Biochemist: A phenylalanine on a strand is the lone aromatic residue at this site on L-threonylcarbamoyladenylate synthase from Rikenellaceae.

The target sequence is: MDEIIKEAVEVLRRGGLILYPTDTVWGIGCDATNPEAVARIYDLKRSVNKKGMIILLDRVEKVGRYFRTVPDVAWDLMELTTSPLTLIMPDAVGVAENLIPEEGTLAVRVPDHEFCRRLIGRLGRPLVSTSANISGEATPTRFGEISAEIKGGVEFVVPASCEGNPTRTASSIMMIDGTGLFKVIR

The starting 89-residue minibinder is: SLMGEFEKLRSKFLKVLSEIMERRGVKNFLHQKLLFVIAVLLARYIVFKGMRELLAKSIKNVYENLEDVGFSLERAIEIHKEVIDKALN

Predicted structure:
């Protein structure tokens, strides 16, 4: 696993794309601070509205680096969850501008996943995550369902042995405003 | 300190709530998450008396979301009443 993480980090630091396992489903990733890499993911997915991107962090404590304020309830939600949770919050900072839509929101998850935690920790930057499919197509739930086009569109495909024990289902999503009021999206 | 009191009450509420949800068959992870959030907000409400107006608004918001995702408000209130009763008796 250490050599796999080293290679993935080298690719990410050069602005490359990776295909990698998460706590939910496989994702396409890049350094979230690199707008050219982000644009490549949009192009690979044929995404016209530039939506469906989240950032992954290795620790809850780091979330405050990427939002001007984080309401108290958001901290509770992230620490209490026993299943994958994505939070959408306003006033995002410190990531590529093309990840942040006009309304200024950003989606974040802290995966309970050994490979992801070690990878993101070694990278030292947020990792972009989006499903491993062309926009509008079904989300792959297993490595074998991922098309050759997606596998061929990245610089490094993480071995499936790093998959661990994922949920194989999309995370819950909650949107939180600056006052701490939230809405369940799914 | 109040923070220490909150942390102790929060831990007790979460433990008791886990036991109640298992006994009452609350299996949906989204329902569980929202019930846990309400329990934490209730612990804050009890300990931080100067924040009660803001916390009441937050608690109401979470109950509304829980109801929107198909969990009975009456059932949720019963669960949290039992949490409080068991943790504070």
């Amino acid at each position: 696993m250490d050599e796999i993480i080293k290679e993935a980090v080298e690719v990410l630091r050069r602005g490359g794309l990776i295909l990698y396992p998460t706590d939910t489903v496989w994702g396409i990733g890049c350094d979230a601070t690199n707008p050219e890499a982000v644009a490549r993911i949009y192009d690979l997915k044929r995404s016209v509205n530039k939506k469906g991107m989240i950032i992954l962090l290795d620790r809850v404590e780091k979330v405050g680096r990427y939002f001007r304020t984080v309401p108290d309830v958001a901290w509770d939600l992230m620490e209490l969850t026993t299943s994958p949770l994505t939070l959408i919050m306003p006033d995002a900072v410190g990531v590529a501008e093309n990840l942040i839509p006009e309304e200024g929101t950003l989606a974040v998850r802290v995966p309970d996943h050994e490979f992801c935690r070690r990878l993101i920790g070694r990278l030292g930057r947020p990792l972009v995550s989006t499903s491993a499919n062309i926009s509008g197509e079904a989300t792959p739930t297993r490595f074998g369902e991922i098309s050759a086009e997606i596998k061929g569109g990245v610089e490094f495909v993480v071995p499936a042995s790093c998959e661990g024990n994922p949920t194989r289902t999309a995370s819950s999503i909650m949107m939180i405003d600056g006052t701490g009021l939230f809405k369940v999206i799914r | 300190s109040l923070m220490g009191e909150f942390e102790k009450l929060r831990s007790k509420f979460l433990k008791v709530l886990s036991e109640i949800m298992e006994r009452r068959g609350v299996k949906n992870f989204l329902h569980q998450k929202l019930l846990f959030v309400i329990a934490v907000l209730l612990a804050r409400y009890i300990v931080f008396k100067g924040m009660r107006e803001l916390l009441a608004k937050s608690i109401k918001n979470v109950y509304e979301n829980l109801e929107d995702v198909g969990f009975s408000l009456e059932r949720a209130i019963e669960i949290h009443k039992e949490v409080i009763d068991k943790a504070l008796n």

What surrounds that residue?

Structural biologist: The target's F182 has L181, K183 and V184 as strand neighbours, near a helix bearing D72, D76, L77 and L80 and a loop from T81 to S83. Every structure and outcome here is predicted, not measured. Each round edits the best binder so far, the template.

Biochemist: Round one is K33L with S58Q. K33 hydrogen-bonds to the target's T81, S83 and P84 backbone, while S58 grazes its L181. If these were the only differences, would binding remain the same?

Structural biologist: No, it is predicted to decrease. The variant has no reliable placement, so its contacts can't explain why, and the template stays.

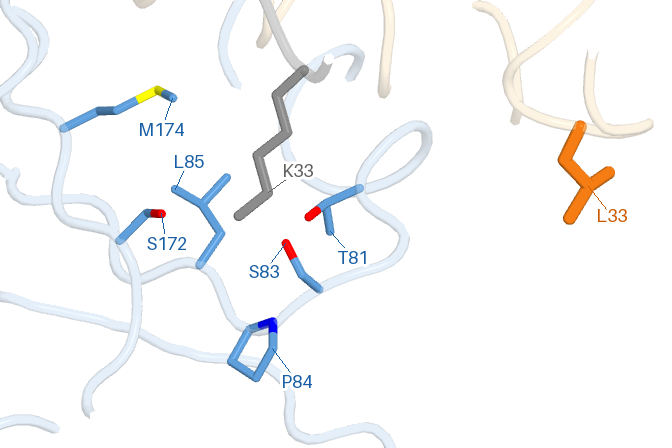
K33L overlaid on the template's pose, with the old side chain gray, the new one orange, and target residues including T81, S83 and P84 blue. In every panel, a dashed line is a polar contact in that particular model; the text goes by what most predictions agree on, which may be fewer bonds.

Biochemist: L34 rests against the target's M174, F182 and V184, and N61 touches its L181 and bonds to its F182 backbone. Could L34M with N61H cost some grip?

Structural biologist: Yes, the modelled grip loosens, and no clear pose emerges. Histidine may not reproduce asparagine's backbone bond, though either edit could be responsible.

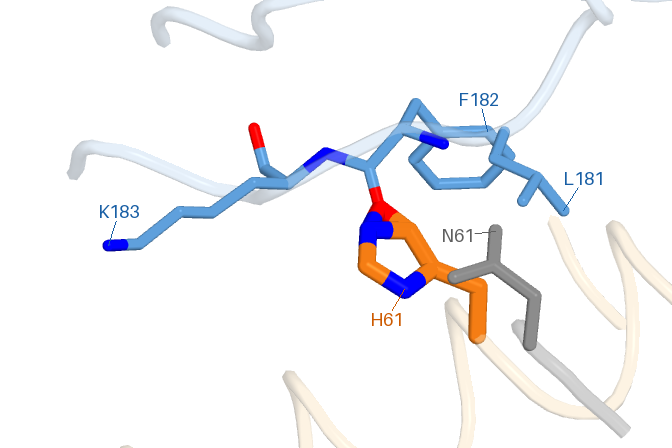
N61H beside target L181, F182 and K183.

Biochemist: K33L again replaces the loop-binding lysine, now with V62A, which trims a valine lying against target F182. Which direction does affinity move?

Structural biologist: Downward, in the prediction, with the pose uncertain. Sharing K33L with round one casts suspicion on that edit in this template, without isolating it.

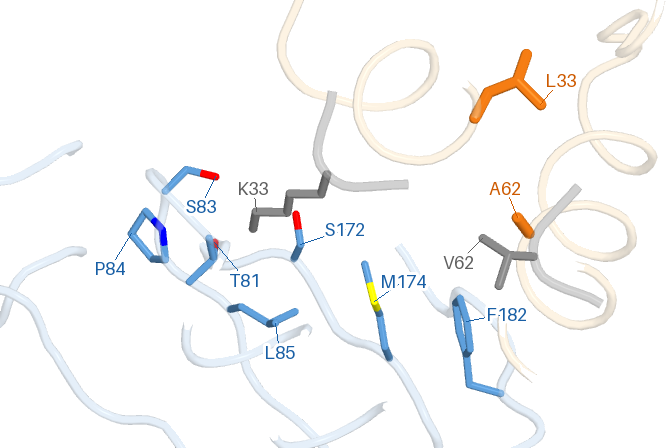
K33L and V62A overlaid on the template's pose, near target T81, S83 and F182.

Biochemist: F29 touches the target's S83, F36 grazes its L80, and V40 meets its D76. Is the F29Y, F36I, V40A variant stronger or weaker?

Structural biologist: Neither; computed binding is about equal, so the template stands. Y29 loses steady contact, I36 settles against target L80, and A40 still reaches D76. Binder R10 gains a salt bridge to target E79, and K33 a hydrogen bond to target S172. Gains and losses may cancel.

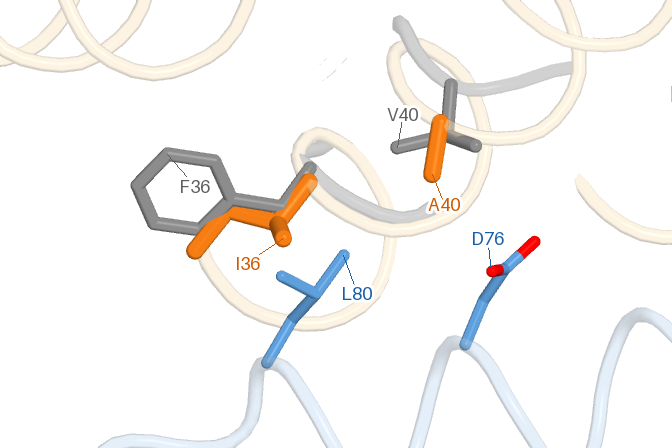
V40A and F36I beside target D76 and L80.

Biochemist: R44 forms a salt bridge with target D76, while S58 and V62 face the target strand. Do R44M, S58D and V62A leave binding unchanged?

Structural biologist: No, predicted binding goes down, with no dependable pose. Removing a positive charge and adding a negative one plausibly suits the acidic target helix poorly.

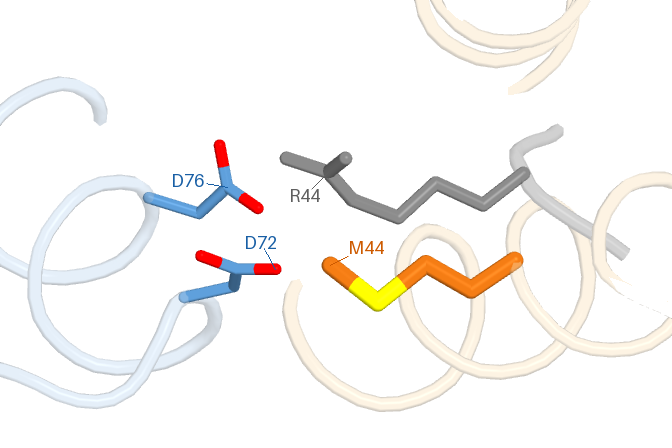
R44M beside target D72 and D76.

Biochemist: L14 leans on target L80, F36 brushes it, and N65 bonds to the backbone of target F182 and V184. Would swapping in L14Y, F36Y and N65Y be an upgrade?

Structural biologist: No, a predicted downgrade, and the placement is unclear. Asparagine's amide can both donate and accept hydrogen bonds along a strand edge, a geometry tyrosine probably can't match. The other tyrosines may contribute too.

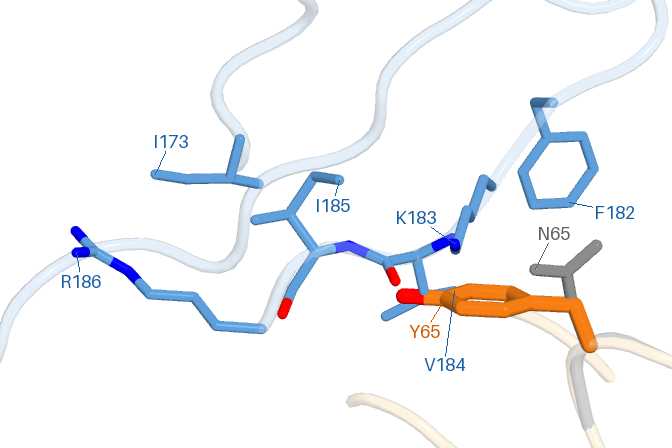
N65Y overlaid on the template's pose, near target F182, K183 and V184.

Biochemist: Binder S11 and I84 have no steady target contact, and F36 only skims target L80. With just S11K, F36K and I84L, would binding remain the same?

Structural biologist: Yes, it is expected to stay about the same, and the edits aren't kept. K36 also skims L80 and the other two still make no lasting contact, which probably explains it.

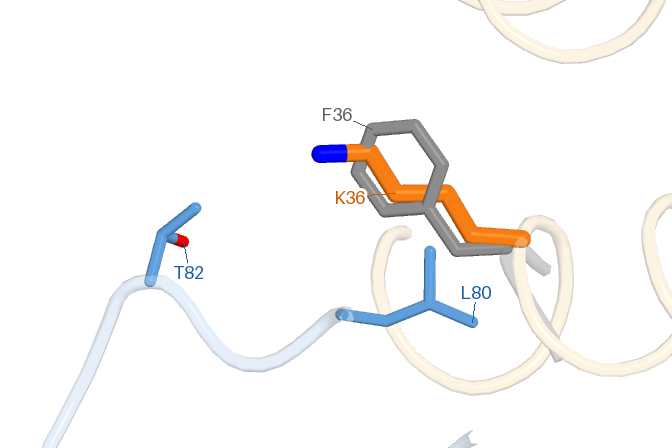
F36K beside target L80 and T82.

Biochemist: K33Y, R44N and N65Q change the polar links to the target's loop, helix and strand, respectively. Could they cost grip?

Structural biologist: Yes, the predicted grip loosens, leaving no trustworthy pose. N44 lacks the charge for a salt bridge and Q65 may overreach the backbone, but I can't apportion the loss.

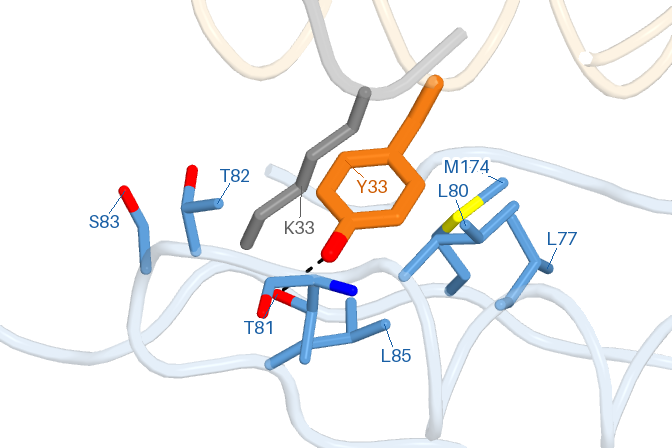
K33Y among target L77, L80, T81 and S83.

Biochemist: Now take S58Q with V62A, where serine grazes target L181 and valine meets target F182. Which way does affinity move?

Structural biologist: Upward, by a large predicted margin, and this becomes the template. Q58 bonds to the backbone of target T179, while A62 still touches F182. Glutamine's reach and alanine's small size may seat the binder's third helix better. Each also appears in losing variants, so the accompanying edits matter.

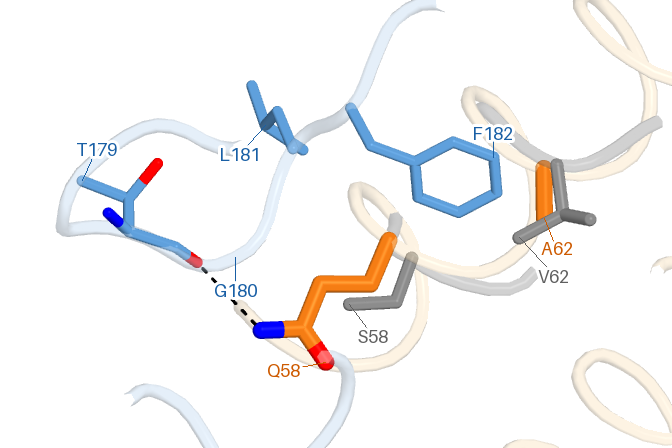
S58Q and V62A beside target T179, G180, L181 and F182.

Biochemist: K57 hardly reaches target L181, while N61 holds the target's F182 backbone. Pick the word for K57M with N61W: stronger or weaker?

Structural biologist: Weaker, far weaker in the prediction, with no settled pose. I suspect tryptophan forfeits the backbone bond and crowds the strand, though it isn't tested alone.

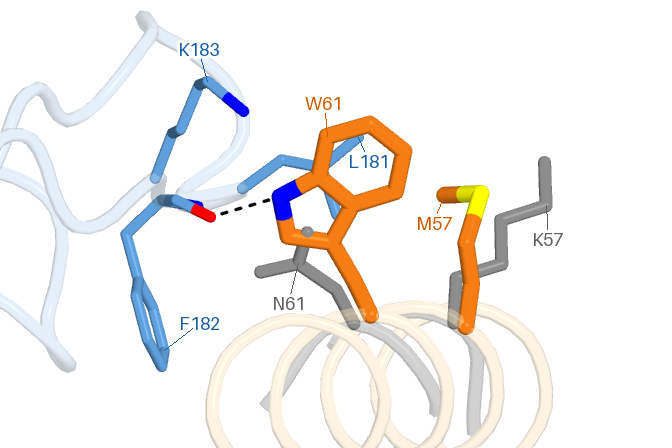
N61W and K57M beside target L181, F182 and K183.

Biochemist: N61M and N65I replace both asparagines that bond to that strand. Is binding unchanged?

Structural biologist: No, computed binding drops steeply, and the pose is unresolved. Neither new side chain can replace an amide's hydrogen bonds, which is the likely cause.

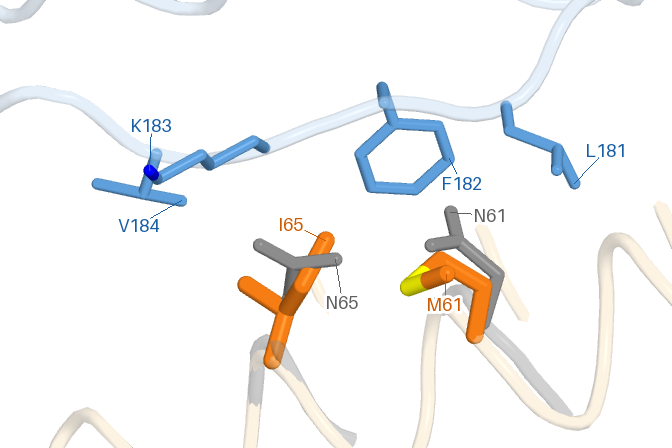
N65I and N61M along target L181 to V184.

Biochemist: F29 touches the target's S83, L34 its F182 and V184, and A62 its F182. Suppose someone swapped in F29V, L34E and A62R. An upgrade?

Structural biologist: No, a large predicted downgrade, without a credible placement. Pressing charged side chains against a hydrophobic patch is probably costly, and shrinking F29 may add to that.

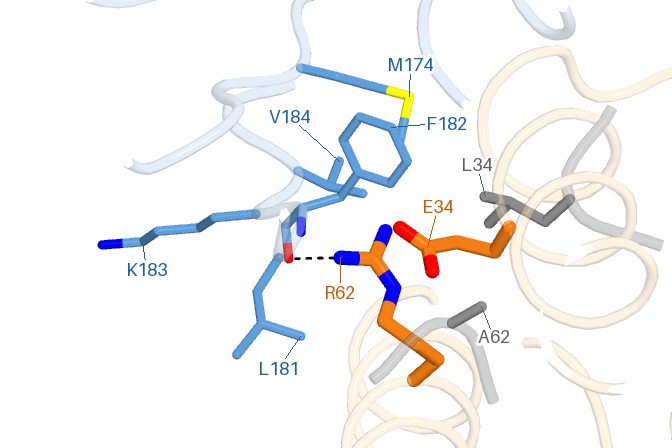
L34E and A62R near target M174, F182 and V184.

Biochemist: In this template K33 touches the target's L77 and bonds to its T81 and S83. L54 grazes target T179, and V69 covers target V184. With K33R, L54R and V69G, would binding remain the same?

Structural biologist: No, it is predicted to increase, and all three enter the template. R33 keeps those bonds, adds one to target S172 and reaches L85. R54 still only grazes T179, G69 gives up V184, and binder Q58 shifts its bond to the target's G180 backbone. Arginine's reach at 33 may help, but the credit can't be separated.

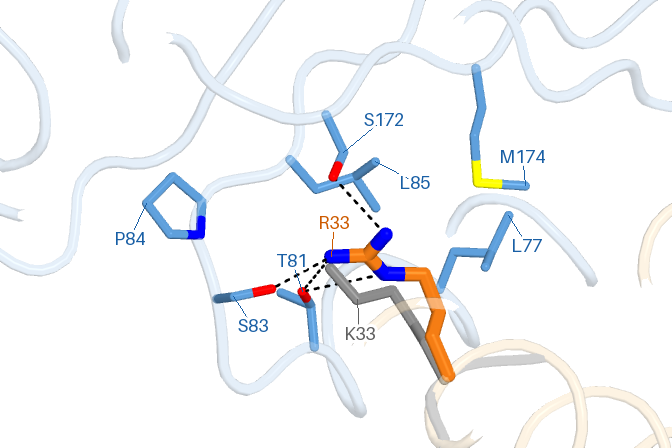
K33R among target L77, T81, S83, L85 and S172.

Biochemist: So R33 has those three bonding partners, F36 skims target L80, and G69 has no steady contact. Could R33L, F36K and G69V cost some grip?

Structural biologist: No, the modelled grip tightens, making this the template. L33 nestles against the target's L77, L80 and T81, K36 lies on L80, and V69 regains V184. Binder F29 spreads onto target T81 and T82, and R54 forms a salt bridge with target D72, although binder L30 and L34 lose V184. Hydrophobic packing and the new bridge may outweigh the lost bonds. Since L33 also appears in two losing variants, its value seems to depend on its surroundings.

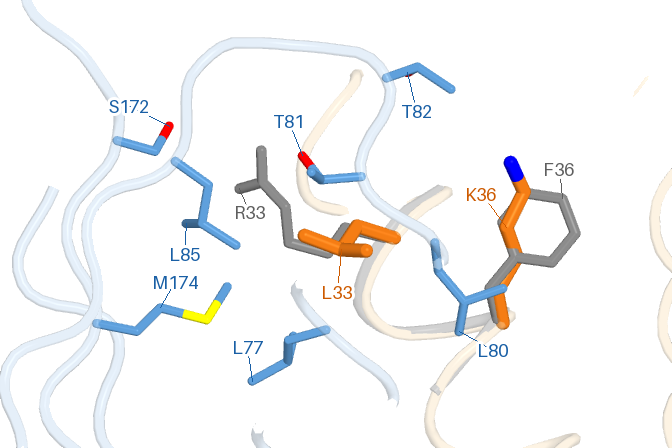
R33L and F36K near target L77, L80, T81 and T82.

Biochemist: F29 now lies across target T81 to S83, and L41 makes no consistent contact. Where does affinity move with F29L and L41F?

Structural biologist: Nowhere much, by prediction, so the template stays. L29 only brushes the loop while F41 picks up target V73, perhaps an even trade.

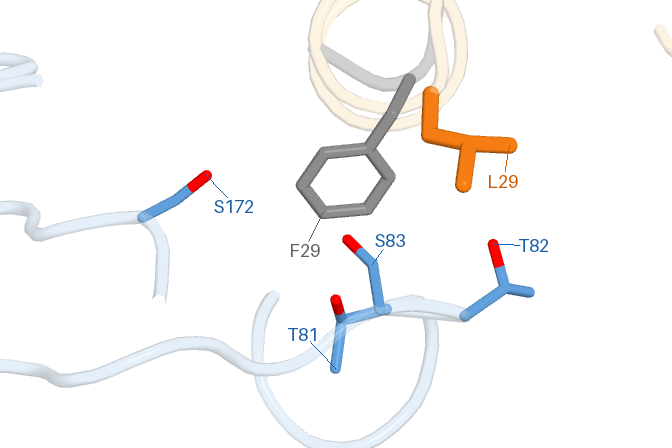
F29L beside target T81, T82 and S83.

Biochemist: Which design comes out best overall?

Structural biologist: The one from round fourteen, predicted to bind far better than the start, with a confidently modelled interface. Its net edits are K33L, F36K, L54R, S58Q and V62A.

Its sequence is: SLMGEFEKLRSKFLKVLSEIMERRGVKNFLHQLLLKVIAVLLARYIVFKGMRERLAKQIKNAYENLEDVGFSLERAIEIHKEVIDKALN

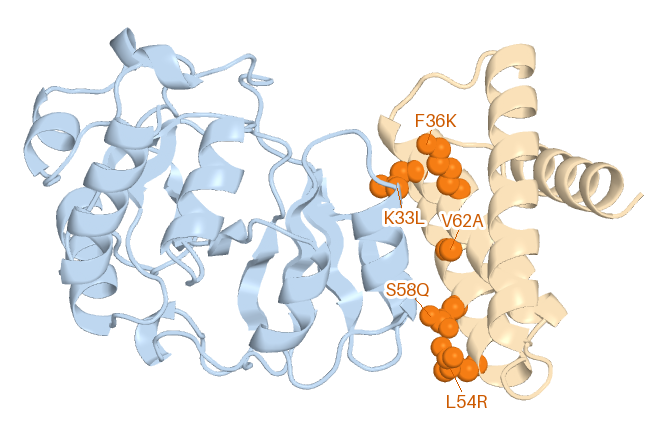
The final complex, with the target pale blue, the binder pale orange, and side chains that differ from the start as orange spheres.

Biochemist: What does this target want from a binder?

Structural biologist: Along the target strand, the predictions favor amides that bond to backbone: binder Q58 to G180, N61 to F182, and N65 to F182 and V184. Nonpolar side chains accompany them, with binder L34 and a small A62 on F182, and V69 on V184.

At the target helix, they favor positive charge, with binder R44, R54 and R10 pairing with the acidic D76, D72 and E79. Binder L14, L33, K36 and V37 cover target L77 and L80, and F29 lies over the loop. Position 33 can work through either hydrogen bonds or hydrophobic packing, depending on context.

The edits come in groups, so single-position lessons are inferences. Still, the predictions argue against bulky or hydrophobic replacements for N61 and N65, removing R44's charge, and placing charged side chains against target F182.